# A nanobody against an organic solvent tolerance-like N-terminal domain

The starting design was a 124-residue nanobody (VHH) set against an organic solvent tolerance-like N-terminal domain-containing protein from a Pseudobdellovibrionaceae bacterium. All structures and effects on binding described here came from computation, not experiment.

Target sequence: MIKIISAISTLVFATSAFAGNRAIELSVDLSLNGKHIMSPTILMKDGEKTTVTSGHGADRTYMEVIATEKTLNNKKAVHMNFVVGTFTASGRKTVLASSTLITRDNNRGEIQTTEKDGETVVISAKPTMK

Starting nanobody: QVQLVESGGGLVQTGDSLRLSCAASGRTFILLLMGWFRQAPGKERELVAAITRDRRITYYADFAKGRFTISRDNAKNMLYLRMSSLKPEDTAVYYCAAATRDIISDDDEYYDYWGQGTQVTVSS

Backbone model:
């Protein structure tokens, strides 16, 4: 019997009353040690931190994202900072990996971080300026 | 001063595999990030894959995921790109590039050192 693992898709919507502020849509896939964890689509305000959590109880995984518009040589790019981790039994956050990726608008890329203990964190991300 | 020299390009058939090599020389200890870019005629140069000096962090463009593997041998100052399941769309000049910081960026202006490029042509 194949268990269908539903990706928990959370649209986090942040809007600004400030005129001219742009939103960034991130399509993200997160895997840990080869296991798919989440595939959120995040709509966030430029420069704001957004947190997405997957799982229940002691097996929860969180991903924090800060995405910022950059202009590089007349082309739009997005600077993305990711922090991925879990929670202790007491509910405190524990960081598994932190990585930074700068991509041009609409370019999907995959960044893999391998930690000292051999654990791997794979993030596939596509930013879209709105 | 750093020099990068690519090799291993050529003409191959759809479905073939090919391994590109890049020899780095000079002050290679400052190359905290190395990567492969490609440029097809009439297209912008685009990042294919990148790897940090400590090899902890790798990046792949969406078109390369699952088909291409980047690796790096710091003792030999070599960067490699193994390409498998090649398609006509992979036809391009492939460039070795390097930067003195380890934040991965797909923008080619982020990279300070460049090789001359090696042609890969994939026929139907």
């Amino acid at each position: 019997m194949i268990k269908i693992i539903s990706a928990i898709s959370t649209l986090v919507f942040a809007t600004s009353a400030f005129a001219g502020n742009r939103a960034i849509e991130l399509s993200v896939d997160l895997s840990l040690n080869g296991k798919h964890i989440m595939s959120p689509t995040i709509l966030m305000k430029d420069g704001e931190k957004t947190t997405v959590t997957s799982g229940h109880g002691a097996d929860r995984t969180y991903m924090e994202v800060i995405a910022t518009e950059k202009t590089l040589n007349n082309k739009k790019a997005v600077h993305m900072n990711f922090v991925v981790g879990t929670f202790t039994a007491s509910g405190r956050k524990t960081v598994l990996a932190s990585s930074t990726l700068i991509t041009r608008d609409n370019n999907r890329g995959e960044i893999q971080t391998t930690e000292k203990d051999g654990e791997t964190v794979v993030i596939s991300a596509k930013p879209t300026m709105k | 001063q750093v020099q990068l020299v690519e090799s291993g390009g050529g003409l191959v058939q759809t479905g073939d595999s090919l391994r590109l090599s890049c020899a780095a020389s000079g002050r290679t200890f400052i190359l905290l990030l190395m990567g492969w870019f490609r440029q097809a005629p009439g297209k912008e140069r685009e990042l294919v894959a990148a790897i940090t000096r400590d090899r902890r962090i790798t990046y792949y463009a969406d078109f390369a995921k699952g088909r291409f593997t980047i690796s790096r041998d710091n003792a030999k100052n070599m960067l490699y790109l193994r390409m498998s399941s090649l398609k006509p769309e992979d036809t391009a000049v492939y460039y070795c590039a390097a930067a003195t910081r380890d934040i991965i960026s797909d923008d080619d202006e982020y990279y300070d050192y460049w090789g001359q490029g090696t042609q890969v042509t994939v026929s139907s």

Numbering is sequential along each chain and follows no antibody scheme. The nanobody's CDR2 and adjoining framework paired backbone to backbone with the target strand running from E110 to T114. Its CDR3 paired with target I102, packed against target T100 and L101, and placed acidic side chains near target R104. Each candidate was made from, and compared with, the incumbent, meaning the best design so far. All mutations were in the nanobody.

## I57→T

I57, in CDR2, packed against target I111. Threonine here was predicted to be harmless, and the incumbent stayed. T57 still touched I111 and added a hydrogen bond to target T113, while framework E44 lost its salt bridges. Threonine branches at the β-carbon as isoleucine does, which may have preserved the local fit.

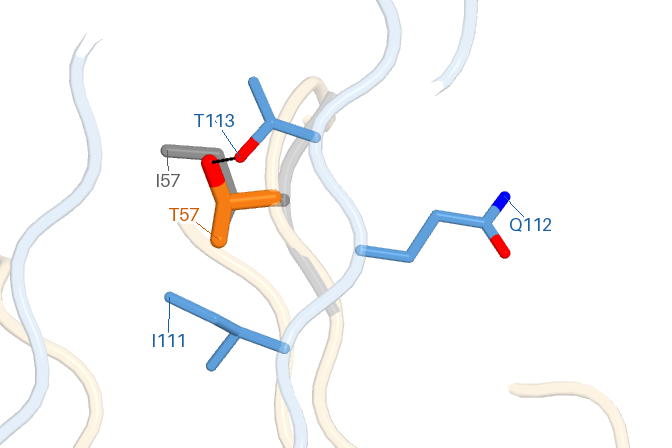
I57→T beside target I111, Q112 and T113, with the old side chain gray, the new one orange and target residues blue. In every panel, a dashed line is a polar contact in that particular model; the discussion ignores those that don't recur across predictions.

## I57→L

The same isoleucine, resting on target I111, next became leucine. This candidate was a poorer predicted binder and was dropped. L57 reached both I111 and T113 of the target, but nanobody S105 lost contact with target I102. Shape may have mattered more than hydrophobicity, since leucine lacks the β-branch that suits a strand.

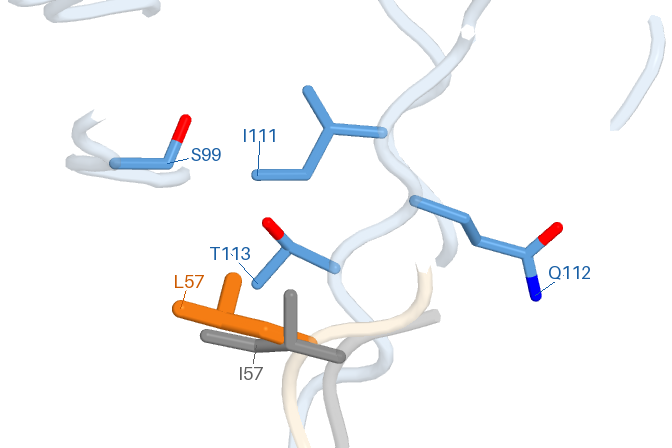
I57→L with target S99, I111, Q112 and T113.

## T58→V

T58, in CDR2, hydrogen-bonded to target Q112 through the backbone. With valine, predicted binding was stronger, and the candidate became the incumbent. The backbone pairing survived, and framework Y60 now packed on Q112. The threonine hydroxyl was apparently dispensable, and removing it may have let the neighboring residues settle closer.

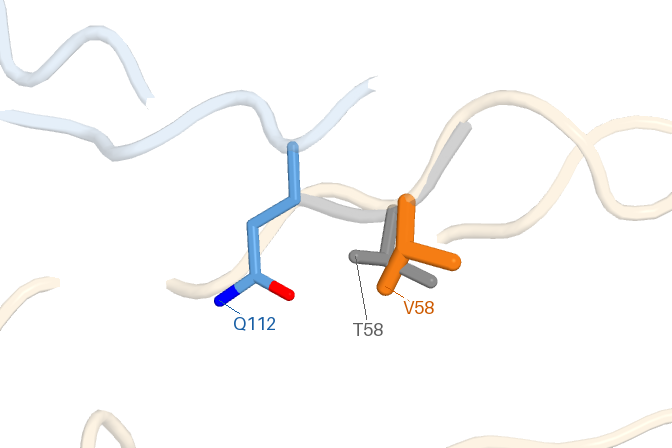
T58→V with target Q112.

## I104→E and D108→R

In CDR3, I104 packed on target L101 and paired with the backbone of target I102, while D108 formed a salt bridge with target R104. The double mutant was expected to be a much weaker binder and was discarded. It could not be placed reliably on the target. A charge against a leucine and an arginine facing another arginine were both plausible causes, but their effects could not be separated.

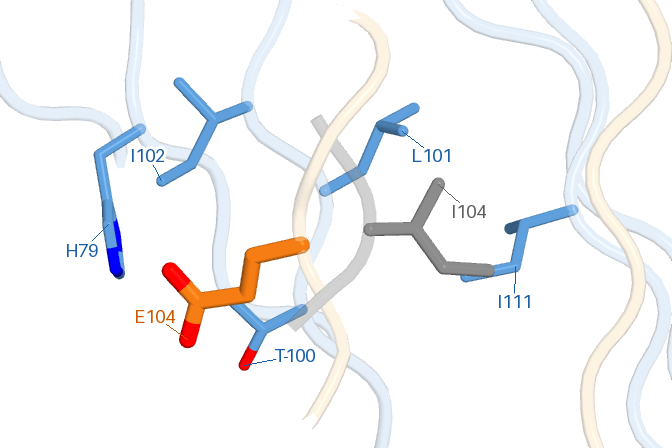
I104→E, with the variant laid onto the earlier design's pose, near target H79, T100, L101, I102 and I111.

## I57→L alongside V58

Leucine again replaced I57, which still lay against target I111, this time with V58 next door. The mutation was computed to be strongly unfavorable and was not kept. L57 touched target T113 instead of I111, and nanobody R56 lost its own packing on T113. This again suggested that leucine's shape fitted the strand poorly.

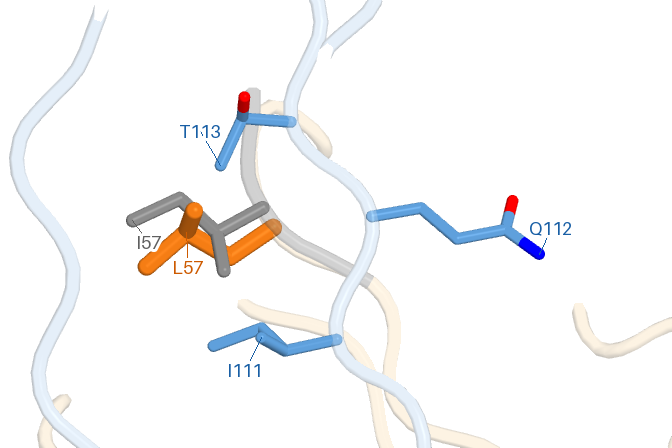
I57→L in the V58 design, with target I111, Q112 and T113.

## I104→W

Tryptophan replaced I104, the CDR3 residue that sat on target L101 and paired with target I102. Predicted binding was far weaker, so the incumbent stood. No convincing pose emerged. The large ring was probably hard to accommodate where the two backbones had to meet.

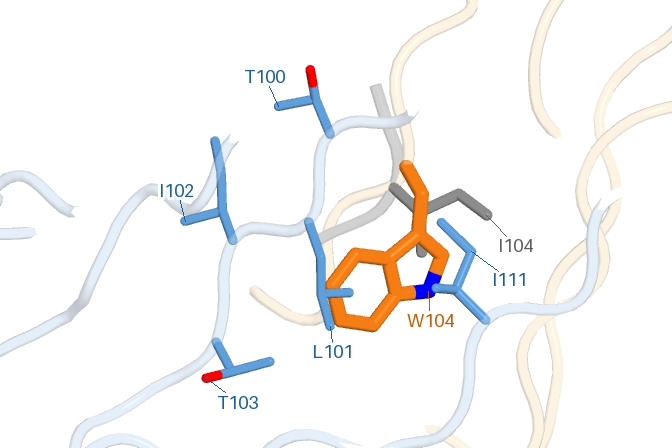
I104→W, with the variant laid onto the earlier design's pose, near target T100, L101, I102, T103 and I111.

## D108→L

D108, salt-bridged to target R104, became leucine. The mutation was predicted to be harmful and was set aside. L108 made no lasting contact with the target, and neighboring D107 also lost its salt bridge to R104. The cost may have come from losing those charge pairs, or from putting a hydrophobic side chain in a polar loop.

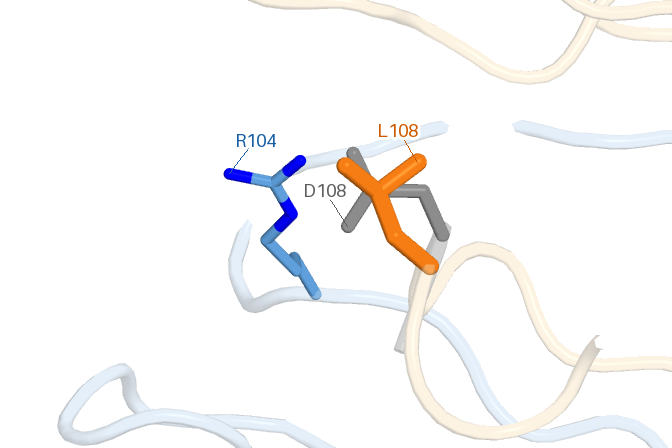
D108→L with target R104.

## S105→Y

S105, in CDR3, only grazed target I102. The tyrosine candidate was a much better predicted binder and took over as the incumbent. Y105 packed against target L72, A77, I102 and T103, while nanobody D107 gave up its contacts with L72 and R104. The ring likely covered a largely hydrophobic patch that serine was too small to reach.

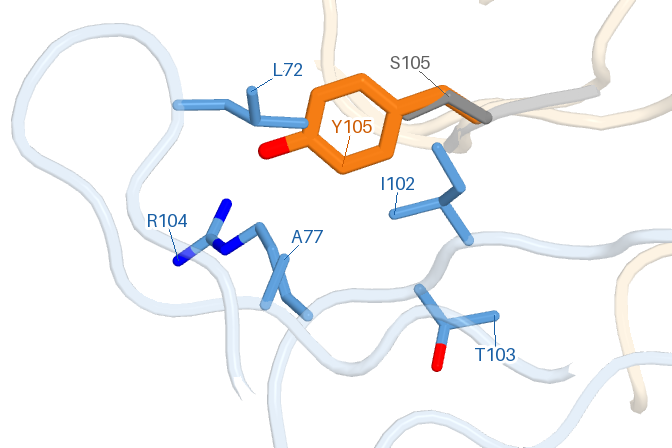
S105→Y with target L72, A77, I102, T103 and R104.

## I103→N

The nanobody's I103, also in CDR3, packed on target T100 and I102. Asparagine was computed to be highly unfavorable, and the incumbent remained. The candidate had no dependable pose. A polar amide was presumably a poor substitute for a hydrocarbon side chain on this surface.

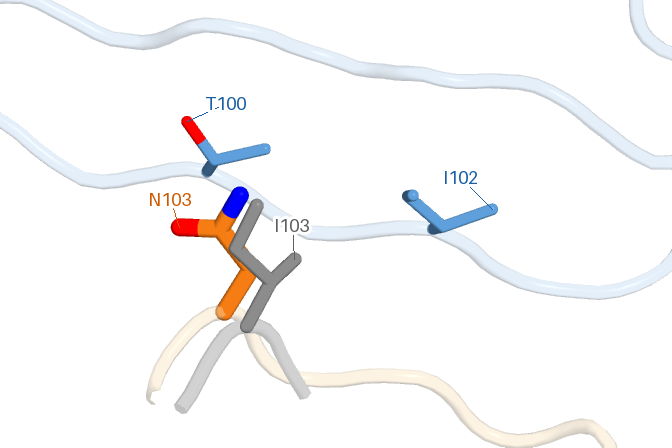
I103→N with target T100 and I102.

## R56→S and Y59→N

In CDR2, R56 packed on target T113 and T114, paired with the T114 backbone and formed a salt bridge with target E115. Y59 lay against target L101 and G109. Mutating both gave a far poorer predicted binder, which was rejected. Its position on the target was uncertain. The shorter side chains probably gave up both the charge pair and the aromatic packing, though neither mutation could be blamed individually.

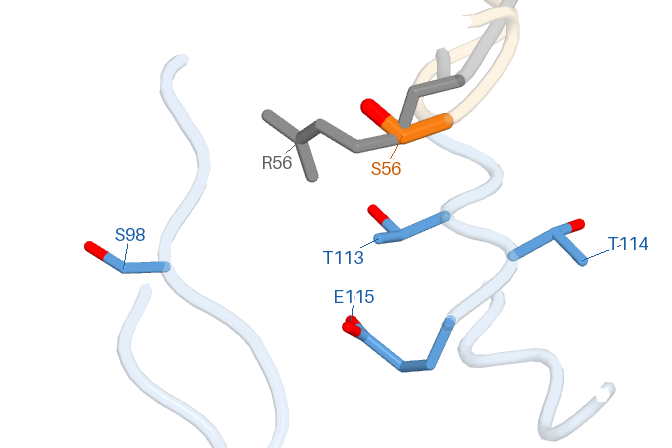
R56→S with target S98, T113, T114 and E115.

## V58→R and E109→D

V58 paired with the backbone of target Q112, and E109, in CDR3, packed on target N73. This candidate was expected to be a stronger binder, and both mutations were carried forward in a new incumbent. R58 kept the backbone pairing without adding contacts. D109 stayed on N73 and gained a salt bridge with target K75. That charge pair was a plausible contributor, but neither mutation was tested alone.

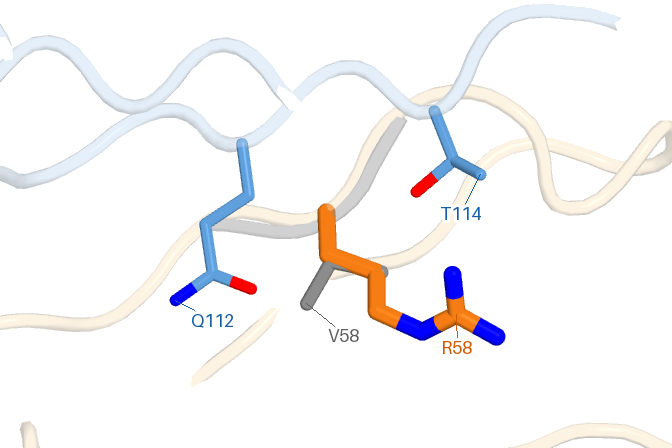
V58→R with target Q112 and T114.

## Y105→F

Y105 covered target L72, A77, I102 and T103. With phenylalanine, predicted binding was about the same, and tyrosine was retained. F105 touched all of the same residues, suggesting that the ring did the work and the hydroxyl added little.

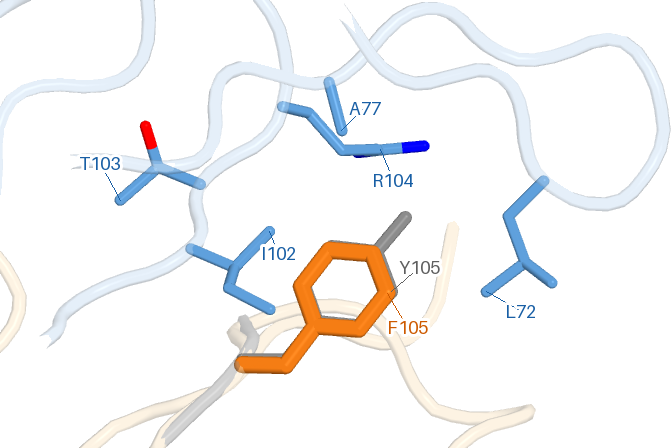
Y105→F with target L72, A77, I102, T103 and R104.

## I104→L

I104, still packed on target L101 and paired with target I102, was replaced by its isomer leucine. This was predicted to be very harmful, and the incumbent held. L104 kept the backbone pairing but lost L101, and nanobody Y105 slipped off target T103. Together with the tryptophan result, this implied that the site needed isoleucine's particular shape as well as a hydrophobic side chain.

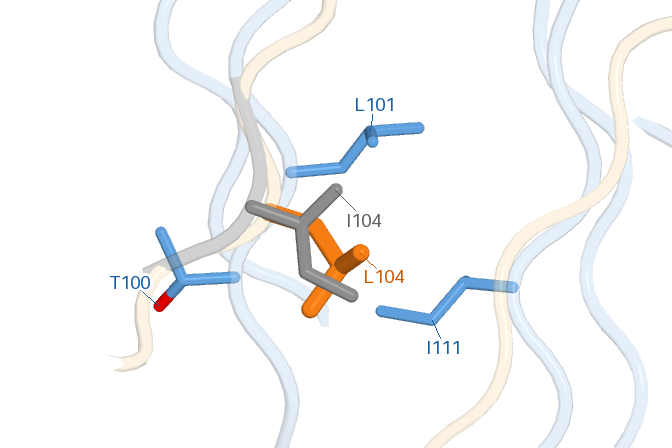
I104→L with target T100, L101 and I111.

## D108→G

In this incumbent, D108 only brushed target K75. Glycine was computed to be neutral and was not adopted. G108 had no steady contact with the target, while nanobody D106 gained a salt bridge to target R104. The aspartate seemed to contribute little in this background, where it had no salt bridge to lose.

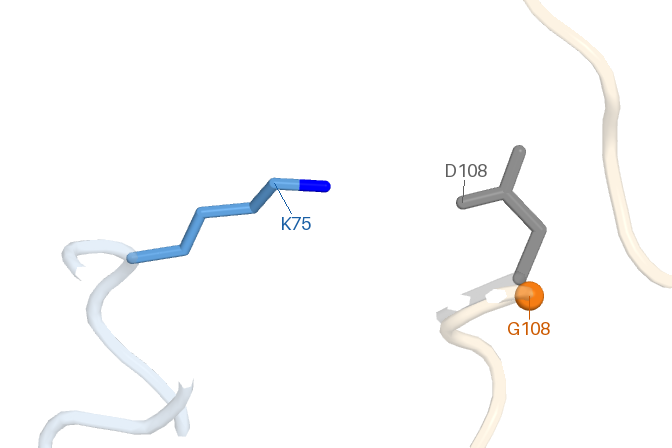
D108→G with target K75.

## Y59→T

Y59, in CDR2, packed on target L101 and G109. The threonine candidate was expected to be a far weaker binder and was dropped. T59 hydrogen-bonded to the backbone of target E110 but lost both packing contacts. Framework Y60 also lost its backbone pairing with E110, and framework E44 and D62 lost target R104 and R108, respectively. The ring probably helped seat this end of the interface in a way that a new hydrogen bond could not replace.

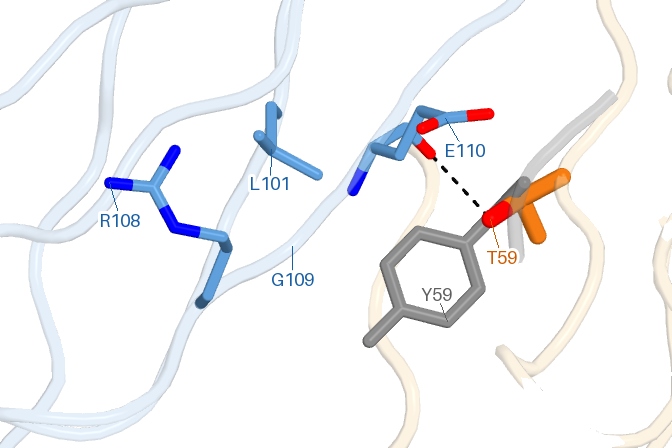
Y59→T with target L101, R108, G109 and E110.

## The final design

The best design overall carried T58→R, S105→Y and E109→D. It was a much better predicted binder than the starting nanobody, and its interface was modelled with confidence.

Final nanobody: QVQLVESGGGLVQTGDSLRLSCAASGRTFILLLMGWFRQAPGKERELVAAITRDRRIRYYADFAKGRFTISRDNAKNMLYLRMSSLKPEDTAVYYCAAATRDIIYDDDDYYDYWGQGTQVTVSS

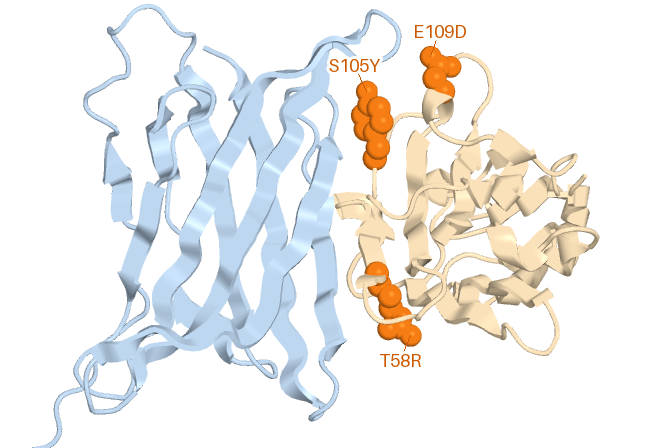
The final complex, with the target pale blue, the nanobody pale orange and the side chains that differ from the start as orange spheres.

## What the target wants from a binder

The predictions favored backbone pairing with the target in two places: nanobody positions 56, 58 and 60 along target E110 to T114, and positions 104 and 106 at target I102. Around that pairing, they favored well-fitted packing. This meant isoleucine at nanobody positions 103 and 104, tyrosine at 59 over target L101 and G109, and tyrosine or phenylalanine at 105 over the target's L72, A77 and I102 patch. Position 57 did best with a β-branched residue, either isoleucine or threonine.

Positions 58 and 108 were more tolerant. The best design also paired nanobody R56 with target E115, and nanobody D107 and D109 with target K75, although none of those salt bridges was tested in isolation.

The predictions argued against leucine at 57, 104 or 108, tryptophan at 104, a polar amide at 103, and trading the ring at 59 for a small polar side chain.